Side-chain edits in a minibinder against an Acinetobacter SocA-like protein

Target, an antitoxin SocA-like Panacea domain-containing protein from Acinetobacter sp. MF4640 (possibly a single domain): MTNDREKWVEVNKMMKALDVANYIVDFVSRSHPDEKLTHVKLQKIIYYSYATFLKEKGLSLFPEKIEKWQYGPVVRSVYDQFKSFGYSHISSPKTELIMSVEATGAVKFEYKKFDDSVIQQIPGANETIDKVVSSLISHDAFDLVEMTHQEDSWKKFESLILKREPNLFYTNEEILNCSKKVV

Starting binder, 73 residues: MSEEEIKKEIKELLFRILVLIIDEEDKGVPDEETMKKYMDTLKEFRKEFKESSGDQLEELLEKVEKLLEILQN

Folding the sequences together gives this model.
Amino acid sequence: MTNDREKWVEVNKMMKALDVANYIVDFVSRSHPDEKLTHVKLQKIIYYSYATFLKEKGLSLFPEKIEKWQYGPVVRSVYDQFKSFGYSHISSPKTELIMSVEATGAVKFEYKKFDDSVIQQIPGANETIDKVVSSLISHDAFDLVEMTHQEDSWKKFESLILKREPNLFYTNEEILNCSKKVV
Amino acid sequence: MSEEEIKKEIKELLFRILVLIIDEEDKGVPDEETMKKYMDTLKEFRKEFKESSGDQLEELLEKVEKLLEILQN
């Protein structure tokens, strides 16, 4: 247990919320290909994946803060990458764009292939994410937003959220005490 | 449209409105007072949605469609 916690802290420093987001997008495309995944629904699934992992393992799934927005919990780095989809389905992960020069001298642009190896190194992370996705993916995005609005961690801050008060973050204590059990 | 189809459409359009007012802030929701008005309107529409059946849902769909049209222009 002690060695596992020390390894977890080291690996957790490397994992980003975007890695979790890309894992979810990839898993949905493979295992739930007929389901719609909007960027707002993605944020709710990330939030409940984080909450479930925290409840089951006592650890933060990623180091980024989760902000309190008008449509519920949001990780800003993920928002910045996926907001361009608007209300449309997310068709592919947001990986690094790579430029290369071919032997002919032509310039080629391609997205780096998604690699879930970071997620796989974290014990229980992929299993937790998979089951949260499977539980939530069939819900309409607005219903998931409403679900987060019913939690005291959002609800008692509603006035501040609507006036766009800066730096409203979910705490792990709030998540443990207030978040709905989804699995 | 069946009642279930109408309900699904209302939910979809309410979500589109939510995305427009929050993600496209520079398009017409420039301040706190306006944001509050739109969020209060969405809250009222959600309450009406939960309390409505039959013709009331058709009337609600029309209201939601009109709001979305206004926001997109």

The site combined aromatic target residues (Tyr71, Tyr79, Tyr87, Phe142) with acidic ones (Asp140, Asp143, Glu146, Glu158) and basic ones (Lys36, Arg164). The binder met it with its first two helices. Nothing was measured: all structures and binding effects were computational predictions. Each candidate was made from, and compared with, the best design so far, called the reference.

Candidate 1. For Ile21Leu with Lys43Phe, the model expected binding to rise sharply. In helix 1, Ile21 had only grazed target Arg164, whereas Leu21 lay against target Tyr71. In helix 2, residue 43 exchanged a salt bridge to target Glu158 for packing against Tyr71, Phe142, Glu146 and His149. Covering this aromatic surface probably outweighed the lost bridge and the hydrogen bonds lost by binder Asp23, although neither edit was tested alone. Both were carried forward.

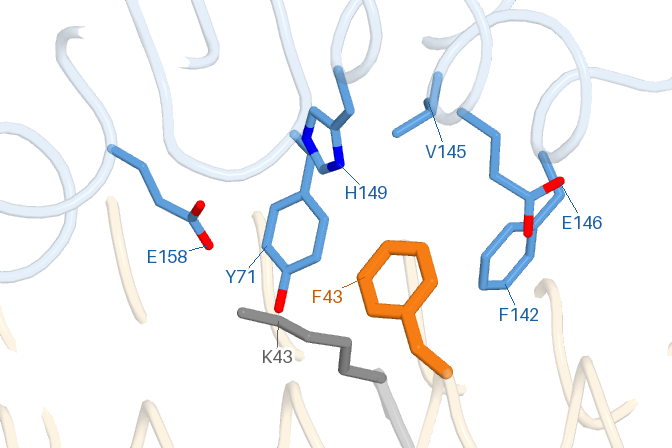
Lys43Phe beside target Tyr71, Phe142, His149 and Glu158, with the old side chain gray, the new one orange and target residues blue. Only one of the repeated predictions is pictured each time, with dashes for its possible hydrogen bonds; a bond that most other predictions lack is treated as absent in the text.

Candidate 2. The variant carrying Leu18Arg, Glu32Tyr and Met39Ile was predicted to bind far worse. Leu18 in helix 1 had rested on target Tyr71 and Phe142. In helix 2, Glu32 had met target Lys163 and Arg164, and Met39 had met Gln70, Tyr71 and Leu162. The variant could not be placed reliably, so its contacts were unknown. Burying a charge at position 18 was one plausible cause. The edits were discarded.

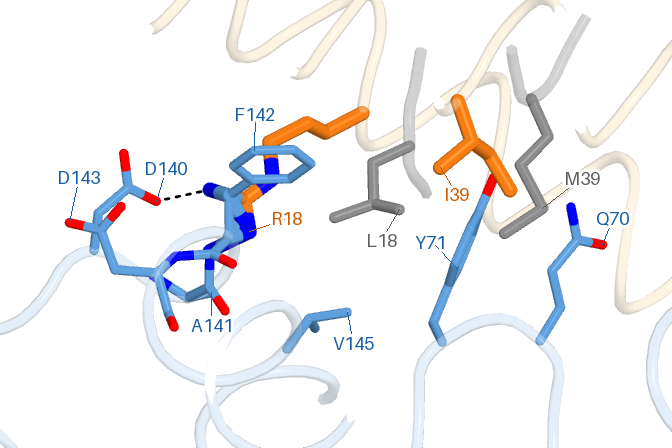
Leu18Arg and Met39Ile near target Gln70, Tyr71 and Phe142.

Candidate 3. After Leu18Glu and Glu32Pro, predicted affinity was greatly reduced. Glu18 still touched target Phe142 but lost Tyr71, and Pro32 met target Leu162 instead of Lys163 and Arg164. Binder Phe15 also left target Val40, Tyr87 and Ala141. A carboxylate is costly to bury among aromatic rings, and proline can disturb a helix, so either edit could have been responsible. Neither was kept.

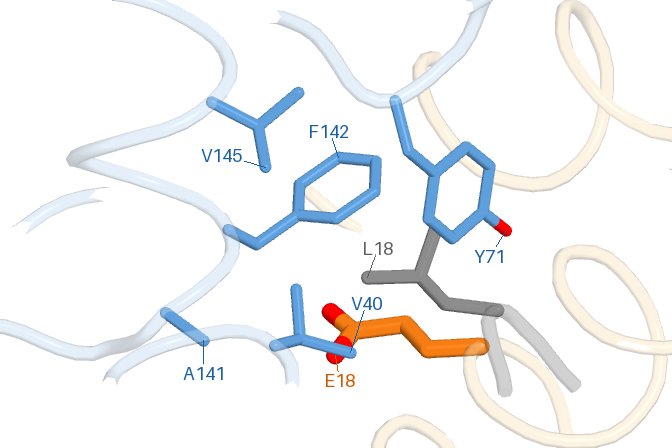
Leu18Glu near target Val40, Tyr71 and Phe142.

Candidate 4. Val29Gln left predicted affinity about where it was. Both side chains, in the loop between the binder's first two helices, only brushed target Arg164, suggesting that this position contributed little. The reference was retained.

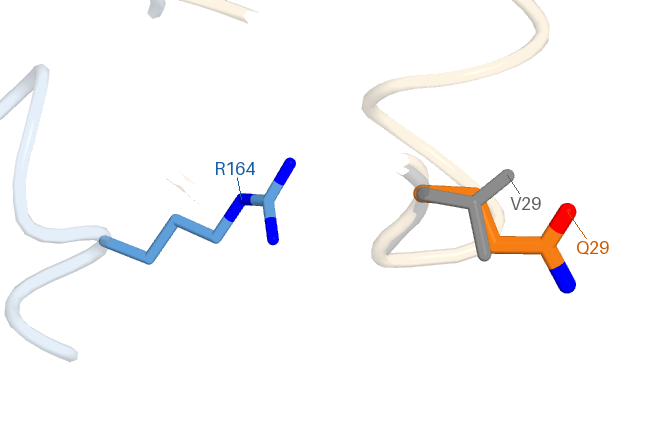
Val29Gln beside target Arg164.

Candidate 5. With Phe43Leu introduced, predicted affinity fell steeply. Phe43 had spanned target Tyr71, Phe142, Glu146 and His149, whereas Leu43 made no lasting contact. Binder Glu25 also lost its hydrogen bond to target Gln70. Leucine apparently lacked the reach needed here, and hydrophobicity alone did not compensate. Phe43 stayed.

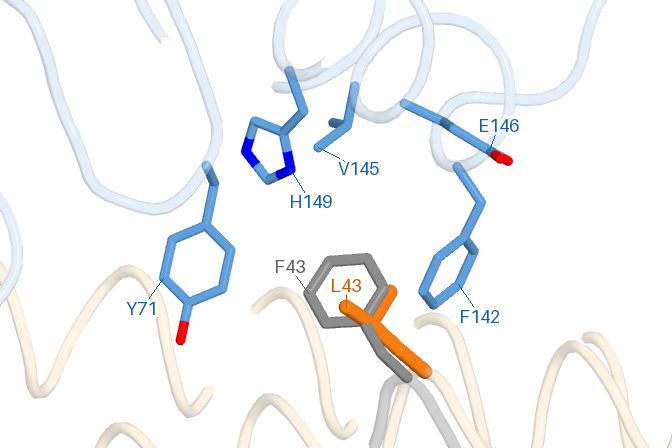
Phe43Leu near target Tyr71, Phe142, Glu146 and His149.

Candidate 6. Versus the reference, Pro30Asn was predicted to bind better. This loop residue made a backbone hydrogen bond to target Arg164 both before and after, so its own contacts did not explain the gain. Nearby, binder Met35 settled against target Gln70 and Leu162, while binder Glu25 and Gly28 lost contacts with Arg164. Removing the proline ring may have let the loop adjust. Asn30 entered the reference.

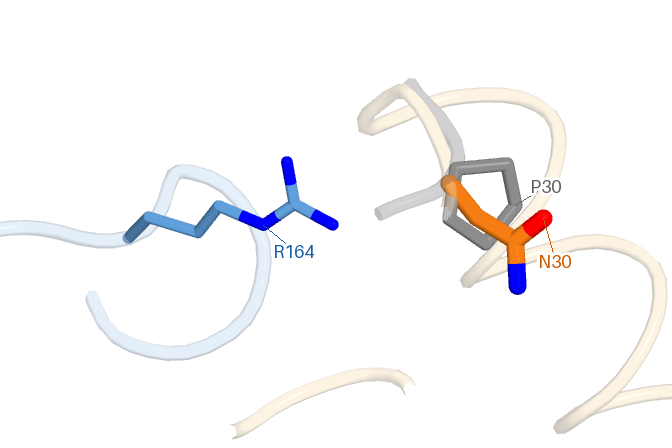
Pro30Asn beside target Arg164.

Candidate 7. For Leu18Trp with Met39Lys, the model expected binding to fall sharply. Trp18 kept target Tyr71 but traded Phe142 for Val40. Lys39 gave up methionine's packing on target Gln70, Tyr71 and Leu162 and brought a positive charge close to Arg164. The binder shifted, separating its Leu21 from target Tyr71. Excess bulk and charge repulsion were both plausible causes, and both edits were dropped.

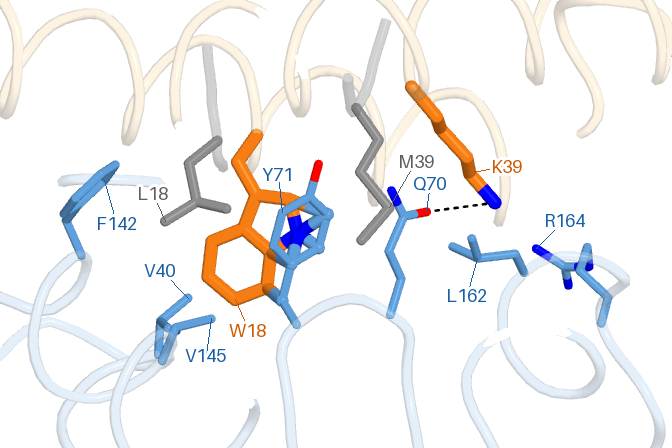
Leu18Trp and Met39Lys near target Val40, Tyr71, Phe142 and Arg164.

Candidate 8. The variant combining Phe15Leu, Arg16Gln and Met35Ala was predicted to bind better. In helix 1, Leu15 kept target Thr38 and Tyr87 but released Val40 and Ala141, and Gln16 rested on Tyr87 as arginine had. In helix 2, Ala35 replaced packing on target Gln70 and Leu162 with a backbone hydrogen bond to Gln70. Binder Leu14 reached target Phe142 and binder Glu25 bonded to the Gln70 backbone, while binder Lys11 lost its bridge to target Asp140. Smaller side chains may have allowed closer seating, but no single edit could be credited. All three were carried forward.

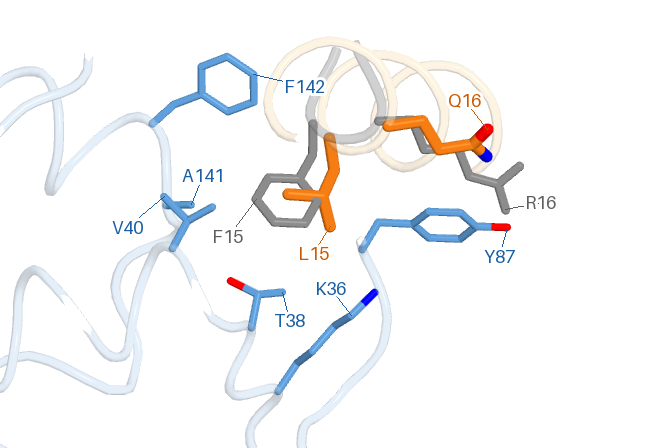
Phe15Leu and Arg16Gln near target Thr38, Val40, Tyr87 and Ala141.

Candidate 9. After Leu18Phe, Leu21Asp and Asn30Val, predicted affinity was much reduced. Like tryptophan before it, Phe18 met target Val40 and Tyr71 instead of Tyr71 and Phe142, and the binder shifted. Asp21 lost target Tyr71, a poor partner for a short, charged side chain, and Val30 lost the backbone bond to target Arg164. With three positions disturbed, the cause could not be singled out. The reference stood.

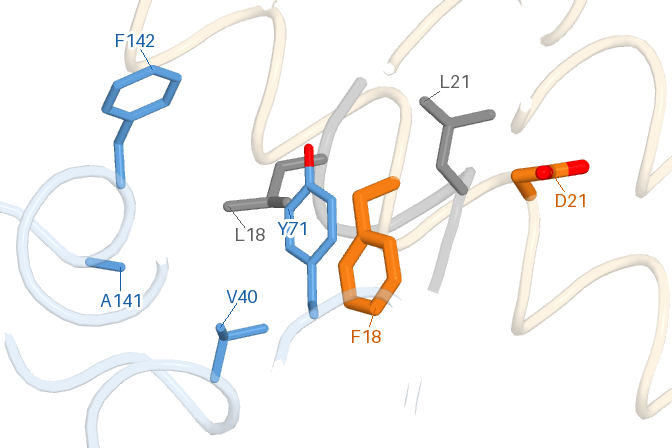
Leu18Phe and Leu21Asp near target Val40, Tyr71 and Phe142.

Candidate 10. Together, Glu12Ser, Met39Gly and Ser52Gly left predicted affinity essentially unchanged. Positions 12 (helix 1) and 52 (a loop) had no persistent target contact before or after. Gly39 barely reached target Gln70 and Tyr71, against which Met39 had packed. That packing therefore seemed dispensable, suggesting that its loss alone did not explain candidate 7. The edits were not adopted.

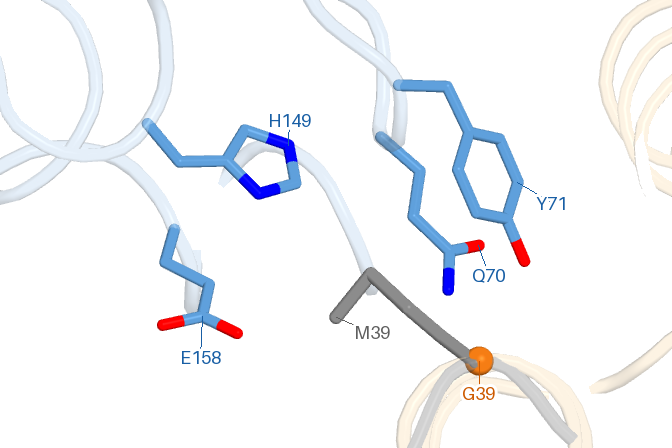
Met39Gly near target Gln70 and Tyr71.

Candidate 11. With Asp26Ser, Glu32Gln and Phe43Tyr introduced, predicted affinity held roughly steady. Ser26, in helix 1, lost salt bridges to target Arg76 and Lys83 but still lay on Trp69 and Tyr79 and hydrogen-bonded to the latter. Gln32 preserved the contacts with target Leu162 and Lys163. Tyr43 kept target Phe142 and Glu146, lost Tyr71 and Val145, and hydrogen-bonded to His149. The new polar contacts may have offset the losses. The reference was unchanged.

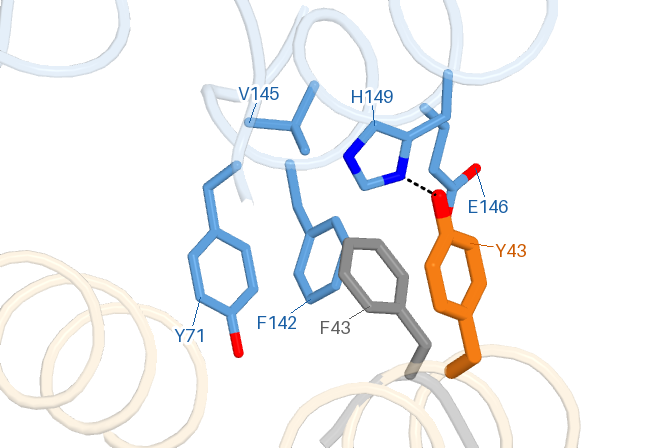
Phe43Tyr near target Tyr71, Phe142, Glu146 and His149.

Candidate 12. Versus the reference, Glu25Gln with Glu32Gln was predicted to bind about equally well. Glu25, in helix 1, had packed on target Trp69 and Gln70 and bonded to the Gln70 backbone. Gln25 stayed against Gln70 but formed hydrogen bonds with the target's Ile161 backbone and with Arg164. Gln32 again matched glutamate's contacts. Neither position appeared to need a negative charge, and neither edit was kept.

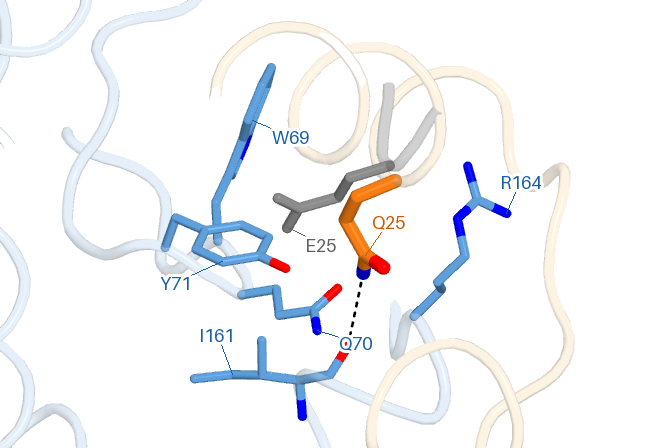
Glu25Gln near target Trp69, Gln70, Ile161 and Arg164.

Candidate 13. For Leu14Ile with Ala35Lys, the model expected a large drop in binding. Ile14, in helix 1, still touched target Phe142, but Lys35 lost the backbone bond to target Gln70 and found no other partner. The binder shifted, pulling its Leu18, Val19 and Leu21 off target Phe142, Tyr87 and Tyr71, respectively. New salt bridges from binder Lys11 to target Asp140 and Asp143 evidently did not compensate. Either the charge at 35 or the altered branching at 14 could have caused the shift. Both edits were discarded.

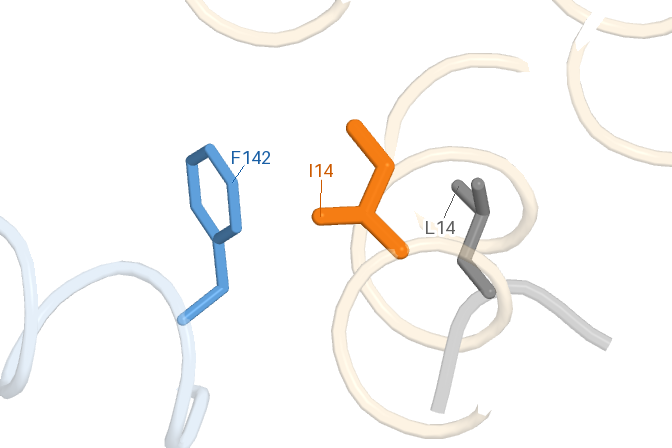
Leu14Ile beside target Phe142.

Candidate 14. The variant with Leu20Ile, Asn30Asp and Phe43Lys was predicted to bind about the same. Position 20, in helix 1, stayed clear of the target. Asp30 replaced the backbone bond to target Arg164 with a salt bridge. Lys43 gave up phenylalanine's broad packing but lay against target His149 and hydrogen-bonded to it. Unlike leucine, lysine apparently had enough reach, although Asp30 may have masked a cost. The result cautioned against crediting phenylalanine alone for candidate 1. The reference was retained.

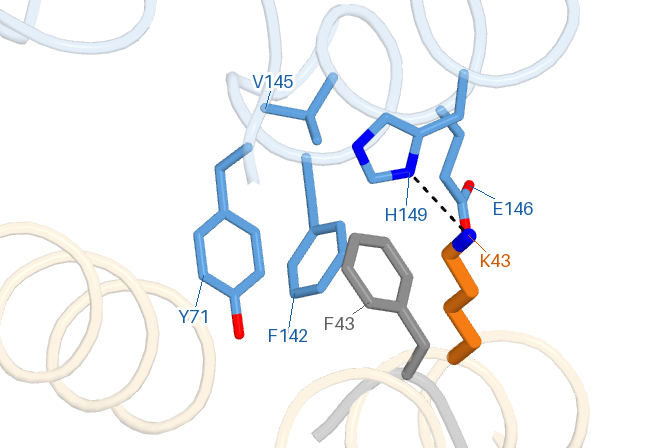
Phe43Lys near target Tyr71, Phe142, Glu146 and His149.

Candidate 15. After Leu21Met and Ala35Trp, predicted affinity was greatly reduced. Met21 lay against target Tyr71 as leucine had, while Trp35 replaced the backbone bond to target Gln70 with packing on Gln70 and Tyr71. The contacts did not clearly explain so large a loss, although the rigid indole may have crowded this spot. Neither edit was kept.

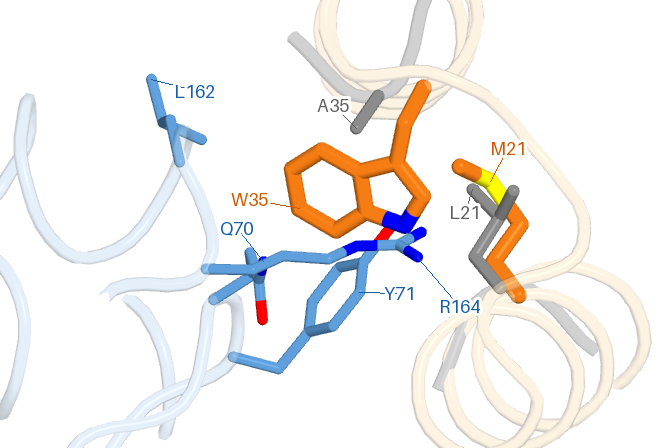
Leu21Met and Ala35Trp near target Gln70, Tyr71 and Leu162.

Candidate 8 was the best design overall, carrying Phe15Leu, Arg16Gln, Ile21Leu, Pro30Asn, Met35Ala and Lys43Phe. It was predicted to bind far better than the starting binder, with a confidently modelled interface.

Final binder: MSEEEIKKEIKELLLQILVLLIDEEDKGVNDEETAKKYMDTLFEFRKEFKESSGDQLEELLEKVEKLLEILQN

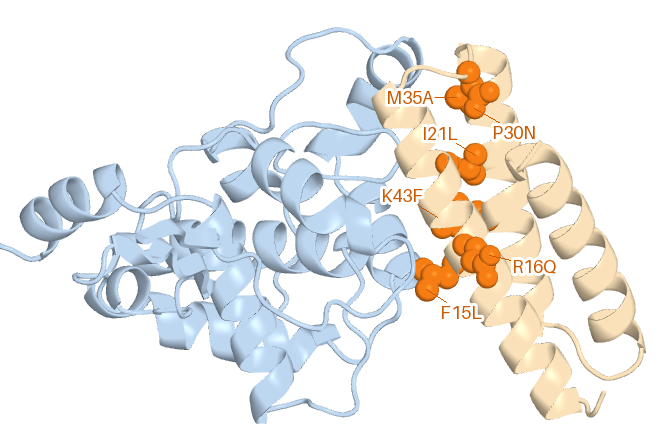
The final complex, with the target pale blue, the binder pale orange and side chains that differ from the start as orange spheres.

The predictions favored a nonpolar core over target Tyr71 and Phe142, formed mainly by binder Leu14, Leu18, Leu21, Ile22, Leu42 and Phe43, with Leu15, Gln16 and Val19 covering target Tyr87. Position 18 appeared best as leucine, since every candidate with a charged or aromatic residue there fared far worse, though always alongside other edits. Position 43 seemed to need reach: phenylalanine served, tyrosine and lysine were tolerated in combinations, and leucine was strongly disfavored.

Around this core, the predictions favored alanine at binder position 35, near target Gln70, and asparagine over proline at 30, near target Arg164, with aspartate also tolerated. Positions 25, 26 and 32 accepted neutral polar residues, and 29 accepted glutamine. The predictions argued against Asp21, Pro32, Lys35, Trp35 and Lys39, although each was tested only in combination. Above all, they favored keeping the binder seated on the target's aromatic rings, since new salt bridges at the edge did not rescue candidates that shifted.